User: A tryptophan sits in a loop at this site on bacterial MsrB, a peptide methionine sulfoxide reductase, and an 87-residue minibinder is placed against it.

The target sequence is MNKIEKTNEEWKQELTPEQYRVLRESGTEAPFTGEYTSLDKDGTYRCAACGNQLFASDNKFESGCGWPSFDDVANSEAIETRPDTSHGMQREEVICARCGGHLGHVFPDGPKDTTELRYCINSVALDFKPKNQS

The starting binder is DEVKKLKELFIKARNSKSEELRENGELFFEAMEKSPKGFEKMAKLIISLVKKAKKDGLSKKEIAEKLMKKYGALFYELALEIVKKLQ

Predicted complex (target, then binder):
């Protein structure tokens, strides 16, 4: 995978302010406000910053938490995880493996009949590509 | 009327002396303004989770931690205030 490195100024010029806040400053979008929270269409979810394929609709499920939720990644190299001890709790941060953008967190409380994982991802960090538009 | 209690808490948090409470309260207040139906759905789930966890004998800290795991944007300080408000 070819990694992408850009300066903060380059990212600010390419991303919307909200995309920049989330992807580059580790911000979180307000729950239930994201475009993809309830999206129910076949396709793929790519990193809004770099186009890296991150998740597929087949892995999306309704969690009720107010953000898009996935039970698995599109491929094993799509994301990286690392510990996050901010704000008084240990969590696993999910970042785009290509550009390093912050996506959200992963939790071990996902569907028991698949992975038991819940990737809780900011909608603003994603760009959805419908399946019927290959 | 526990949904009303949560609404009042998020409004109050925006004026807290704690920066973490203000930032976190602003996030959930924004959800309340922009997506009232989504906010109410979340509020009912939070209330249900707290009631069940209390019935199961969990401490306030343990309940706050469960809330944070369910709602990744929820920080510990606000989660603890939610548990206190619903007690």
């Amino acid at each position: 995978m070819n990694k992408i490195e850009k300066t903060n100024e380059e990212w600010k010029q390419e991303l919307t302010p909200e995309q920049y806040r989330v992807l580059r400053e580790s911000g979180t979008e307000a729950p239930f406000t994201g475009e993809y929270t309830s999206l129910d269409k076949d396709g793929t979810y790519r990193c809004a910053a770099c186009g890296n394929q991150l998740f597929a609709s087949d892995n999306k499920f309704e969690s009720g938490c107010g953000w898009p939720s996935f039970d698995d990644v599109a491929n094993s190299e799509a994301i990286e995880t690392r510990p996050d001890t901010s704000h008084g709790m240990q969590r696993e941060e999910v970042i785009c493996a290509r550009c390093g953008g912050h996506l959200g967190h992963v939790f071990p409380d996902g569907p028991k009949d698949t992975t038991e994982l819940r990737y809780c991802i900011n909608s603003v960090a994603l760009d959805f590509k419908p399946k019927n538009q290959s | 009327d526990e949904v009303k209690k949560l609404k009042e808490l998020f409004i109050k948090a925006r004026n807290s002396k704690s920066e973490e409470l203000r930032e976190n309260g602003e996030l959930f207040f924004e959800a309340m303004e922009k997506s009232p139906k989504g906010f109410e759905k979340m509020a009912k789930l939070i209330i249900s989770l707290v009631k069940k966890a209390k019935k199961d004998g969990l401490s306030k800290k343990e309940i706050a931690e469960k809330l944070m795991k369910k709602y990744g944007a929820l920080f510990y300080e606000l989660a603890l205030e939610i548990v206190k408000k619903l007690q």

How do they meet?

Advisor: All structures and binding outcomes here come from computation, not measurement. The binder's second helix lies along the target's Ala30 to Thr33 loop. Its fourth helix and the loop after it reach that tryptophan, Trp67, along with His87, Met89, Arg91 and Arg118. Each variant is built on and compared with the parent, the best design so far.

User: Is Ala31Leu in the binder affinity-enhancing, affinity-reducing or affinity-neutral?

Advisor: Affinity-reducing, by prediction. Ala31, in the second helix, rests against the target's Pro31. With leucine, the binder has no reliable modelled placement, which suggests too little room for a larger side chain.

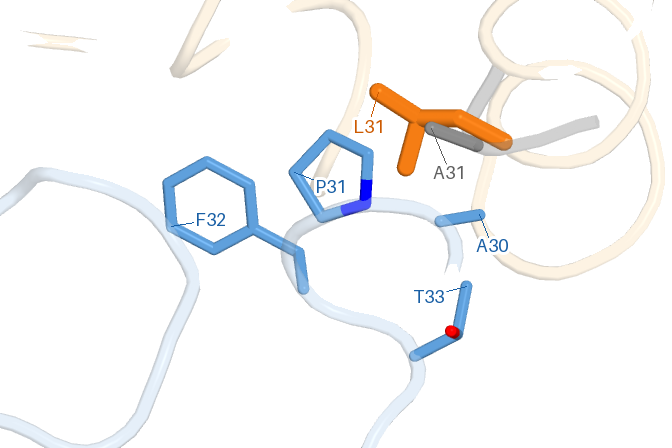
Ala31Leu near the target's Ala30 to Thr33, with the old side chain gray, the new one orange and target residues blue. Dashes in these pictures mark polar contacts in a single prediction; the text counts only contacts that most of the models share.

User: Up, down or flat: how does Glu30Ile/Met42Phe/Glu65Lys/Lys69Gln affect binding?

Advisor: Flat, as predicted, so the parent stays. Ile30 keeps the contact with the target's Ala30, while Phe42 keeps the target's Phe32 but loses Pro31. Lys65 gives up a faint contact with Met89, and Gln69 only grazes Met89, Phe107 and Arg118. The binder's Ser35 gains a hydrogen bond to the Phe32 backbone, so gains and losses may cancel.

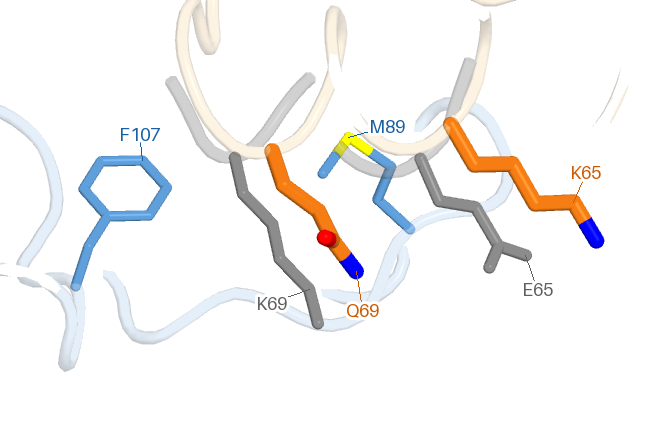
Lys69Gln and Glu65Lys with the target's Met89 and Phe107.

User: Tighter or looser after Lys69Ile?

Advisor: Tighter, in the prediction, and this becomes the parent. Both residues, in the fourth helix, lie against the target's Met89 and hydrogen-bond through their backbone to Arg118. Unchanged contacts don't explain the gain, but isoleucine plausibly suits the greasy methionine and removes a positive charge near the arginine.

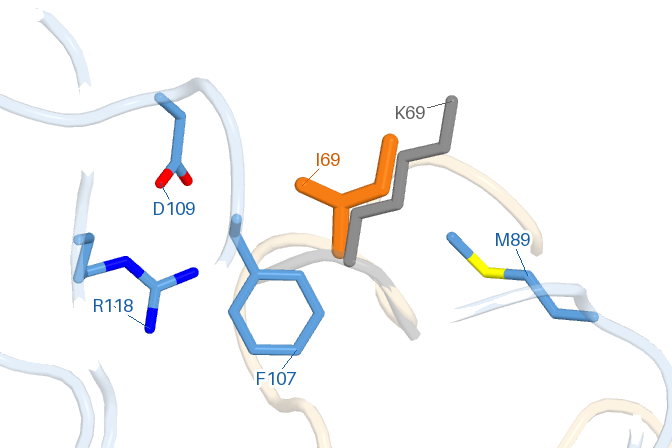
Lys69Ile with the target's Met89, Phe107, Asp109 and Arg118.

User: Would Ala31Thr hurt the binder's grip?

Advisor: No, it is predicted to improve it, and the change is kept. Threonine retains alanine's contact with the target's Pro31, hydrogen-bonds to that residue's backbone and reaches Phe32. The binder's Ile69 also settles against Phe107. Threonine seems compact enough to fit where leucine does not, while offering a hydroxyl.

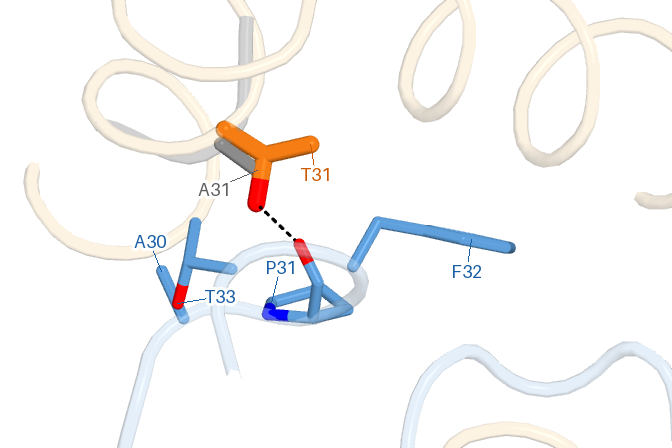
Ala31Thr with the target's Ala30 to Thr33.

User: What does Glu30Ala/Ser35Asn/Ile69Lys/Tyr76Ala do to complex formation?

Advisor: Complex formation is predicted to be strongly disfavoured. Lys69 keeps the Arg118 bond but loses the target's Met89 and Phe107. Ala76 loses the backbone bond to His87 and the contact with Gly88, and the binder's Ala30 only skims the target. Asn35 trades packing against Phe32 for a bond to its backbone, and Thr31 loses Phe32. Undoing the helpful isoleucine probably contributes, but the blame can't be divided.

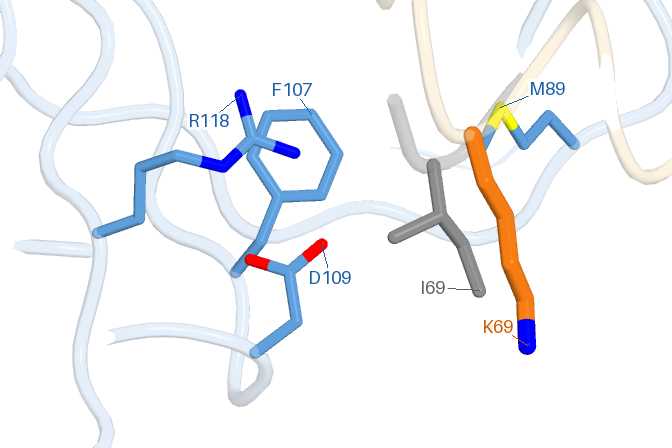
Ile69Lys with the target's Met89, Phe107, Asp109 and Arg118.

User: How would you categorise Thr31Glu?

Advisor: Strongly affinity-reducing, by prediction. Threonine's hydrogen bond and snug fit at the target's Pro31 and Phe32 give way to a complex that can't be modelled with confidence. Glutamate is probably too long, and its charge cannot donate a hydrogen bond to a backbone carbonyl.

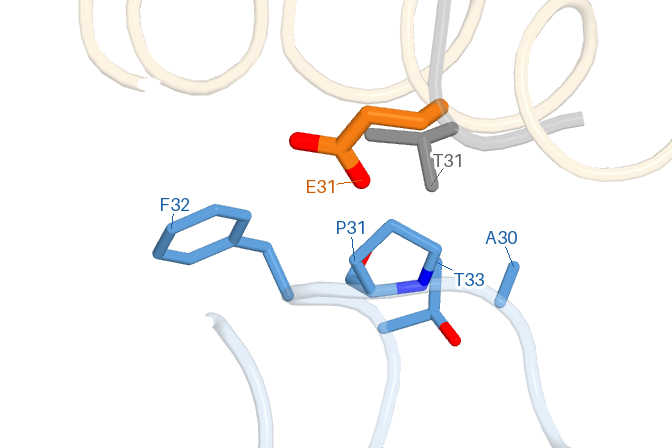
Thr31Glu with the target's Ala30 to Thr33.

User: Up, down or flat for Phe75Asn?

Advisor: Predicted binding is flat, and phenylalanine stays. Its ring, in the loop before the binder's fifth helix, leans on the target's His87, which asparagine merely brushes. The binder's Tyr76 loses Gly88, but its Met68 picks up His87, perhaps compensating.

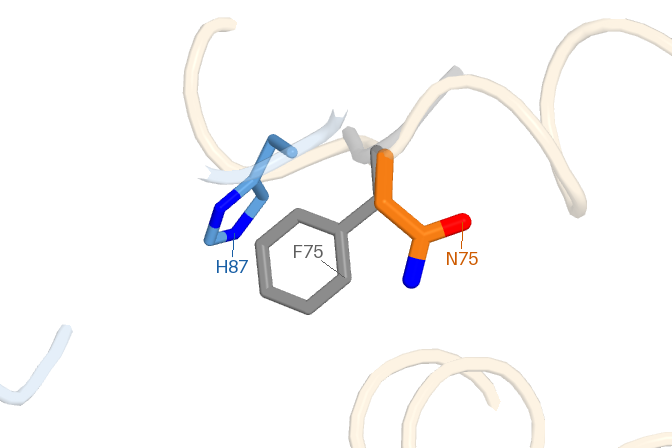
Phe75Asn with the target's His87.

User: Does Ala73Leu make binding tighter or looser?

Advisor: Looser, as modelled. Both residues touch the target's Thr28 and Trp67 from that same binder loop, so the added bulk finds no new partner. Meanwhile Tyr76 loses the target's Gly88, hinting that leucine nudges the loop out of place.

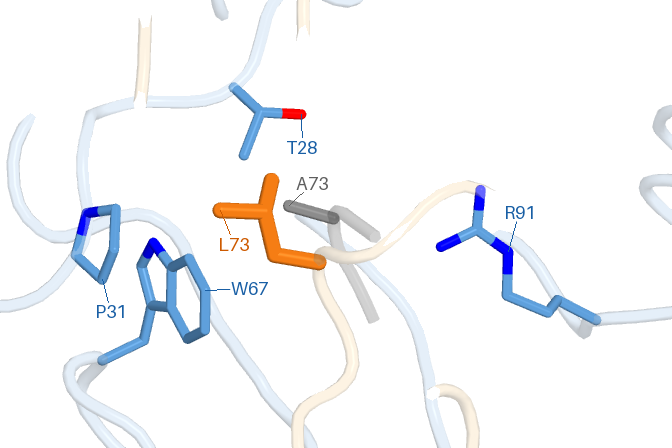
Ala73Leu with the target's Thr28, Pro31, Trp67 and Arg91.

User: Would Glu20Asp/Leu27Phe/Glu65Asp/Tyr71Arg weaken the grip?

Advisor: Yes, it is expected to. Phe27 spreads from the target's Ala30 across Thr28 to Pro31 and Trp67, and Asp20 keeps a hydrogen bond to His87. Arg71 adds a bond to the Cys65 backbone but loses Trp67, and Asp65 leaves Met89. Elsewhere, the binder's Phe75 gains Met89, while Ile69 loses Met89 and Phe107, and Thr31 loses Phe32. The new contacts may come at the expense of more valuable ones, though no single change is isolated.

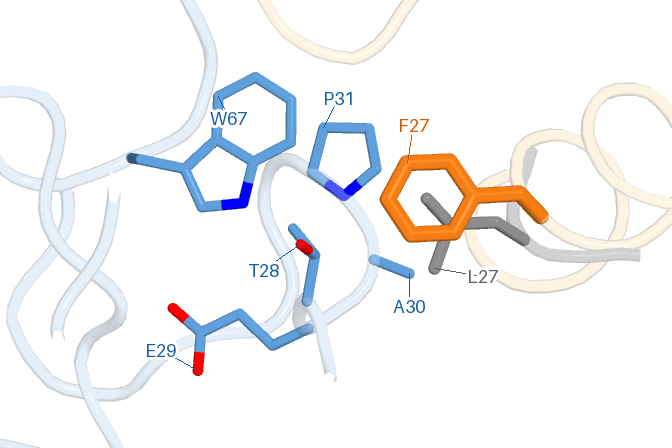
Leu27Phe with the target's Thr28 to Pro31 and Trp67.

User: Predict the effect of Gly72Pro on complex formation.

Advisor: It is predicted to be favoured, making this the parent. Gly72, just after the fourth helix, offers only a backbone hydrogen bond to the target's Arg91. Proline keeps that bond and nestles against Trp67, Phe107 and Cys120, although the binder's Met42 slips off Pro31. The ring probably fills a hydrophobic hollow and may also stiffen the loop.

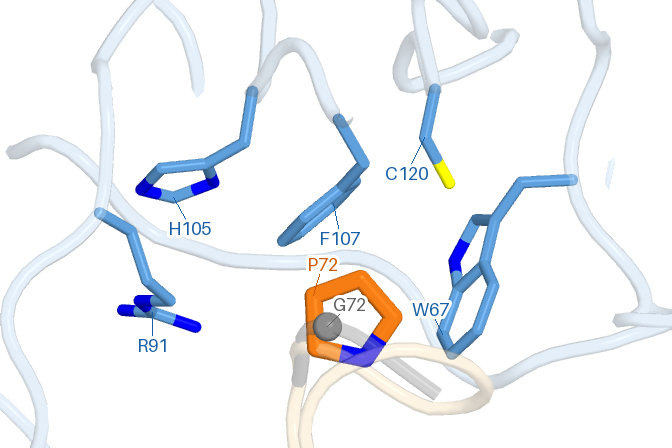
Gly72Pro with the target's Trp67, Arg91, His105, Phe107 and Cys120.

User: Which category fits Phe75Ser?

Advisor: Affinity-reducing, in the prediction. Phenylalanine covers the target's His87, whereas serine makes no lasting contact. Asparagine still brushes His87 and is tolerated, so some reach may matter more than aromaticity, although that comparison uses an earlier parent.

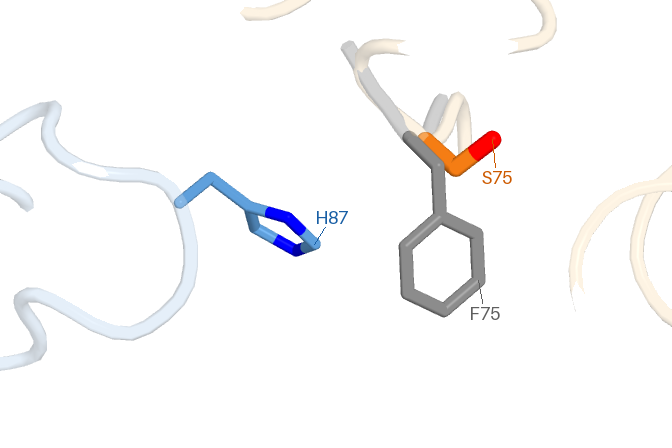
Phe75Ser with the target's His87.

User: Does Leu45Met/Glu65Lys/Tyr71Ser/Tyr76Leu send binding up, down or flat?

Advisor: Up, by prediction, and all four changes carry forward. Met45 grazes the target's Gly64, Lys65 lies against Met89, and Leu76 keeps the His87 backbone bond and Gly88 contact, all like their predecessors. Ser71 gives up Cys65 and most contact with Trp67. The binder's Met42 regains Pro31, while Thr31 loses Phe32. These contacts don't explain the gain, and no one change can take the credit.

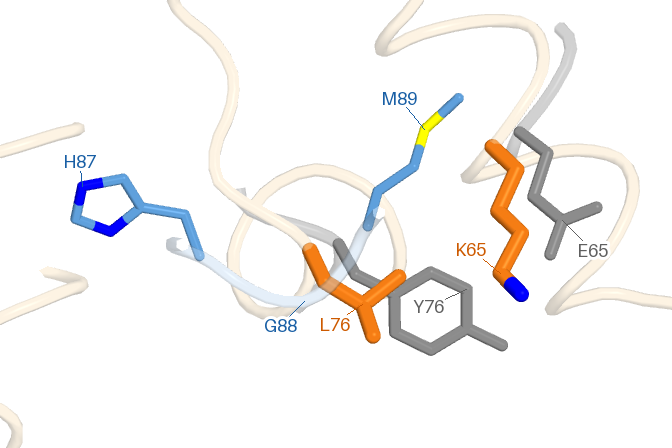
Tyr76Leu and Glu65Lys with the target's His87, Gly88 and Met89.

User: Tighter or looser with Leu27Tyr/Thr31Val/Ala73Val/Leu74Asn?

Advisor: Much looser, as predicted, with no dependable placement of the binder. Valine at 31 lacks the hydroxyl for bonding to the target's Pro31. Tyr27 adds bulk beside Ala30, as does Val73 beside Thr28 and Trp67. Leu74 has no stable target contact, so asparagine might disturb the binder's own packing. Any of these could contribute.

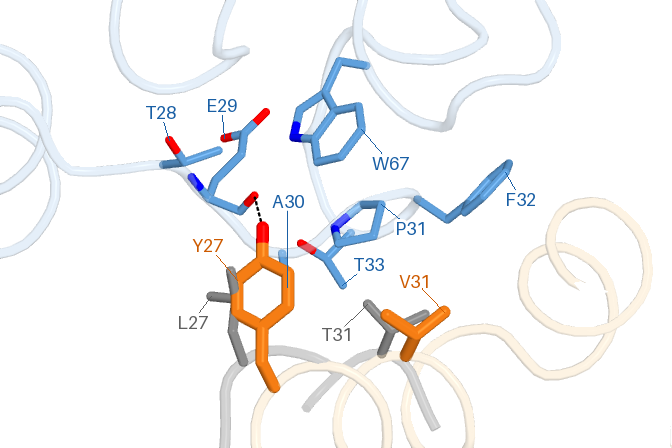
Leu27Tyr and Thr31Val with the target's Thr28 to Thr33 and Trp67.

User: Would Thr31Ala/Ser35Asn/Ser71Phe/Phe75Ser hurt the grip?

Advisor: Yes, the predicted weakening is large. Ala31 loses the hydrogen bond to the target's Pro31, and Ser75 hardly reaches His87. The binder's Lys41 loses Phe32, Lys65 loses Met89, and Lys70 loses a salt bridge to Asp109. Asn35 bonds to the Phe32 backbone, Phe71 covers Cys65 and Trp67, and Met45 and Met68 gain contacts, but evidently not enough. Earlier single changes make positions 31 and 75 likely contributors.

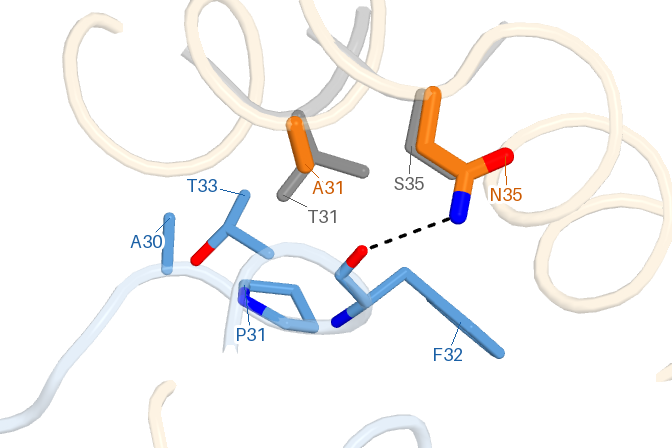
Thr31Ala and Ser35Asn with the target's Ala30 to Thr33.

User: How does Leu27Val affect complex formation?

Advisor: It is predicted to leave it about the same, so leucine stays. Either side chain reaches the target's Ala30 from the second helix, suggesting that a modest aliphatic group suffices.

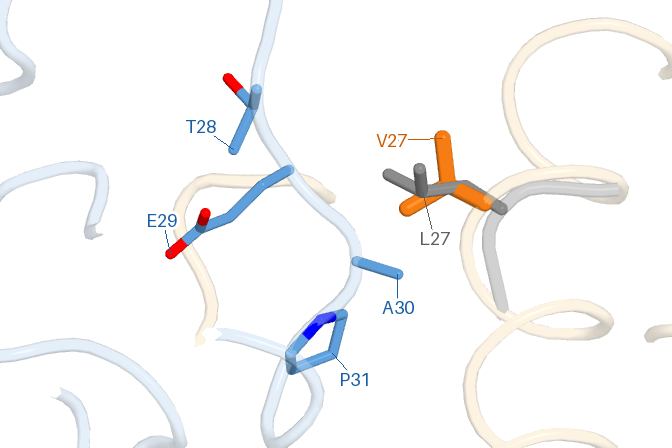
Leu27Val with the target's Thr28 to Pro31.

User: Is Glu30Lys enhancing, reducing or neutral?

Advisor: Affinity-neutral, as computed, and the parent is unchanged. Both side chains rest against the target's Ala30, probably through their hydrocarbon stems, which would explain why reversing the charge matters little.

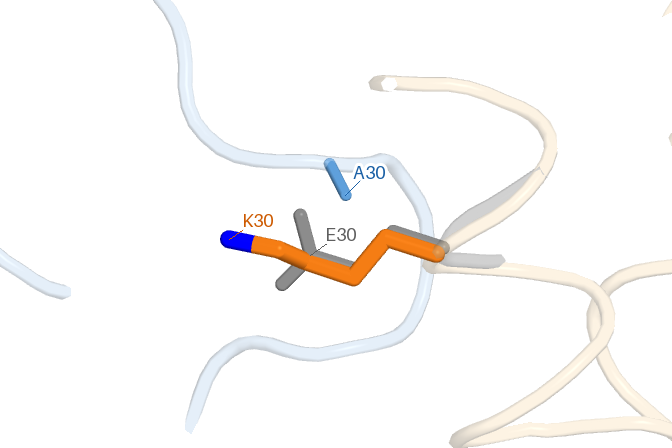
Glu30Lys with the target's Ala30.

User: Up, down or flat with Ile47Val?

Advisor: Flat, by prediction, so isoleucine stays. Neither residue holds a contact with the target from the third helix, and the binder seems to tolerate losing a methyl group there.

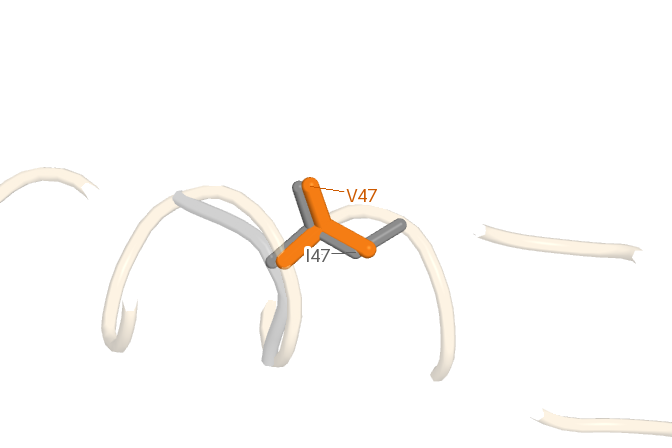
Ile47Val, with no target residue close enough to be drawn.

User: Which design comes out best?

Advisor: The one carrying Ala31Thr/Leu45Met/Glu65Lys/Lys69Ile/Tyr71Ser/Gly72Pro/Tyr76Leu. It is predicted to bind far better than the start, with a confidently modelled interface.

Its sequence is DEVKKLKELFIKARNSKSEELRENGELFFETMEKSPKGFEKMAKMIISLVKKAKKDGLSKKEIAKKLMIKSPALFLELALEIVKKLQ

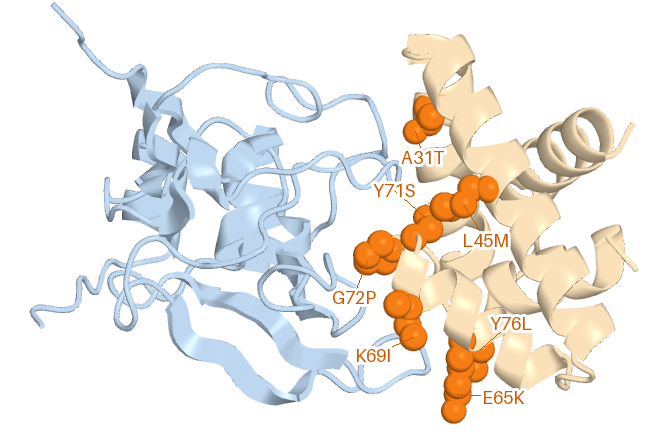
The final complex, with the target pale blue, the binder pale orange and side chains that differ from the start as orange spheres.

User: What does this target want from a binder?

Advisor: The predictions favour threonine at binder position 31, bonding to the target's Pro31 backbone; isoleucine at 69, against Met89 and Phe107; and proline at 72, against Trp67, Phe107 and Cys120. Each helps as a single change. The best design also keeps backbone hydrogen bonds from 69 to Arg118, 72 to Arg91 and 76 to His87.

They also favour a small residue at 73 and a side chain at 75 that reaches His87. Position 30 accepts either charge, 27 accepts leucine or valine, and 71 need not be aromatic. They disfavour leucine or glutamate at 31, lysine at 69, leucine at 73 and serine at 75. Extra contacts alone do not guarantee better predicted binding, especially when established ones are lost.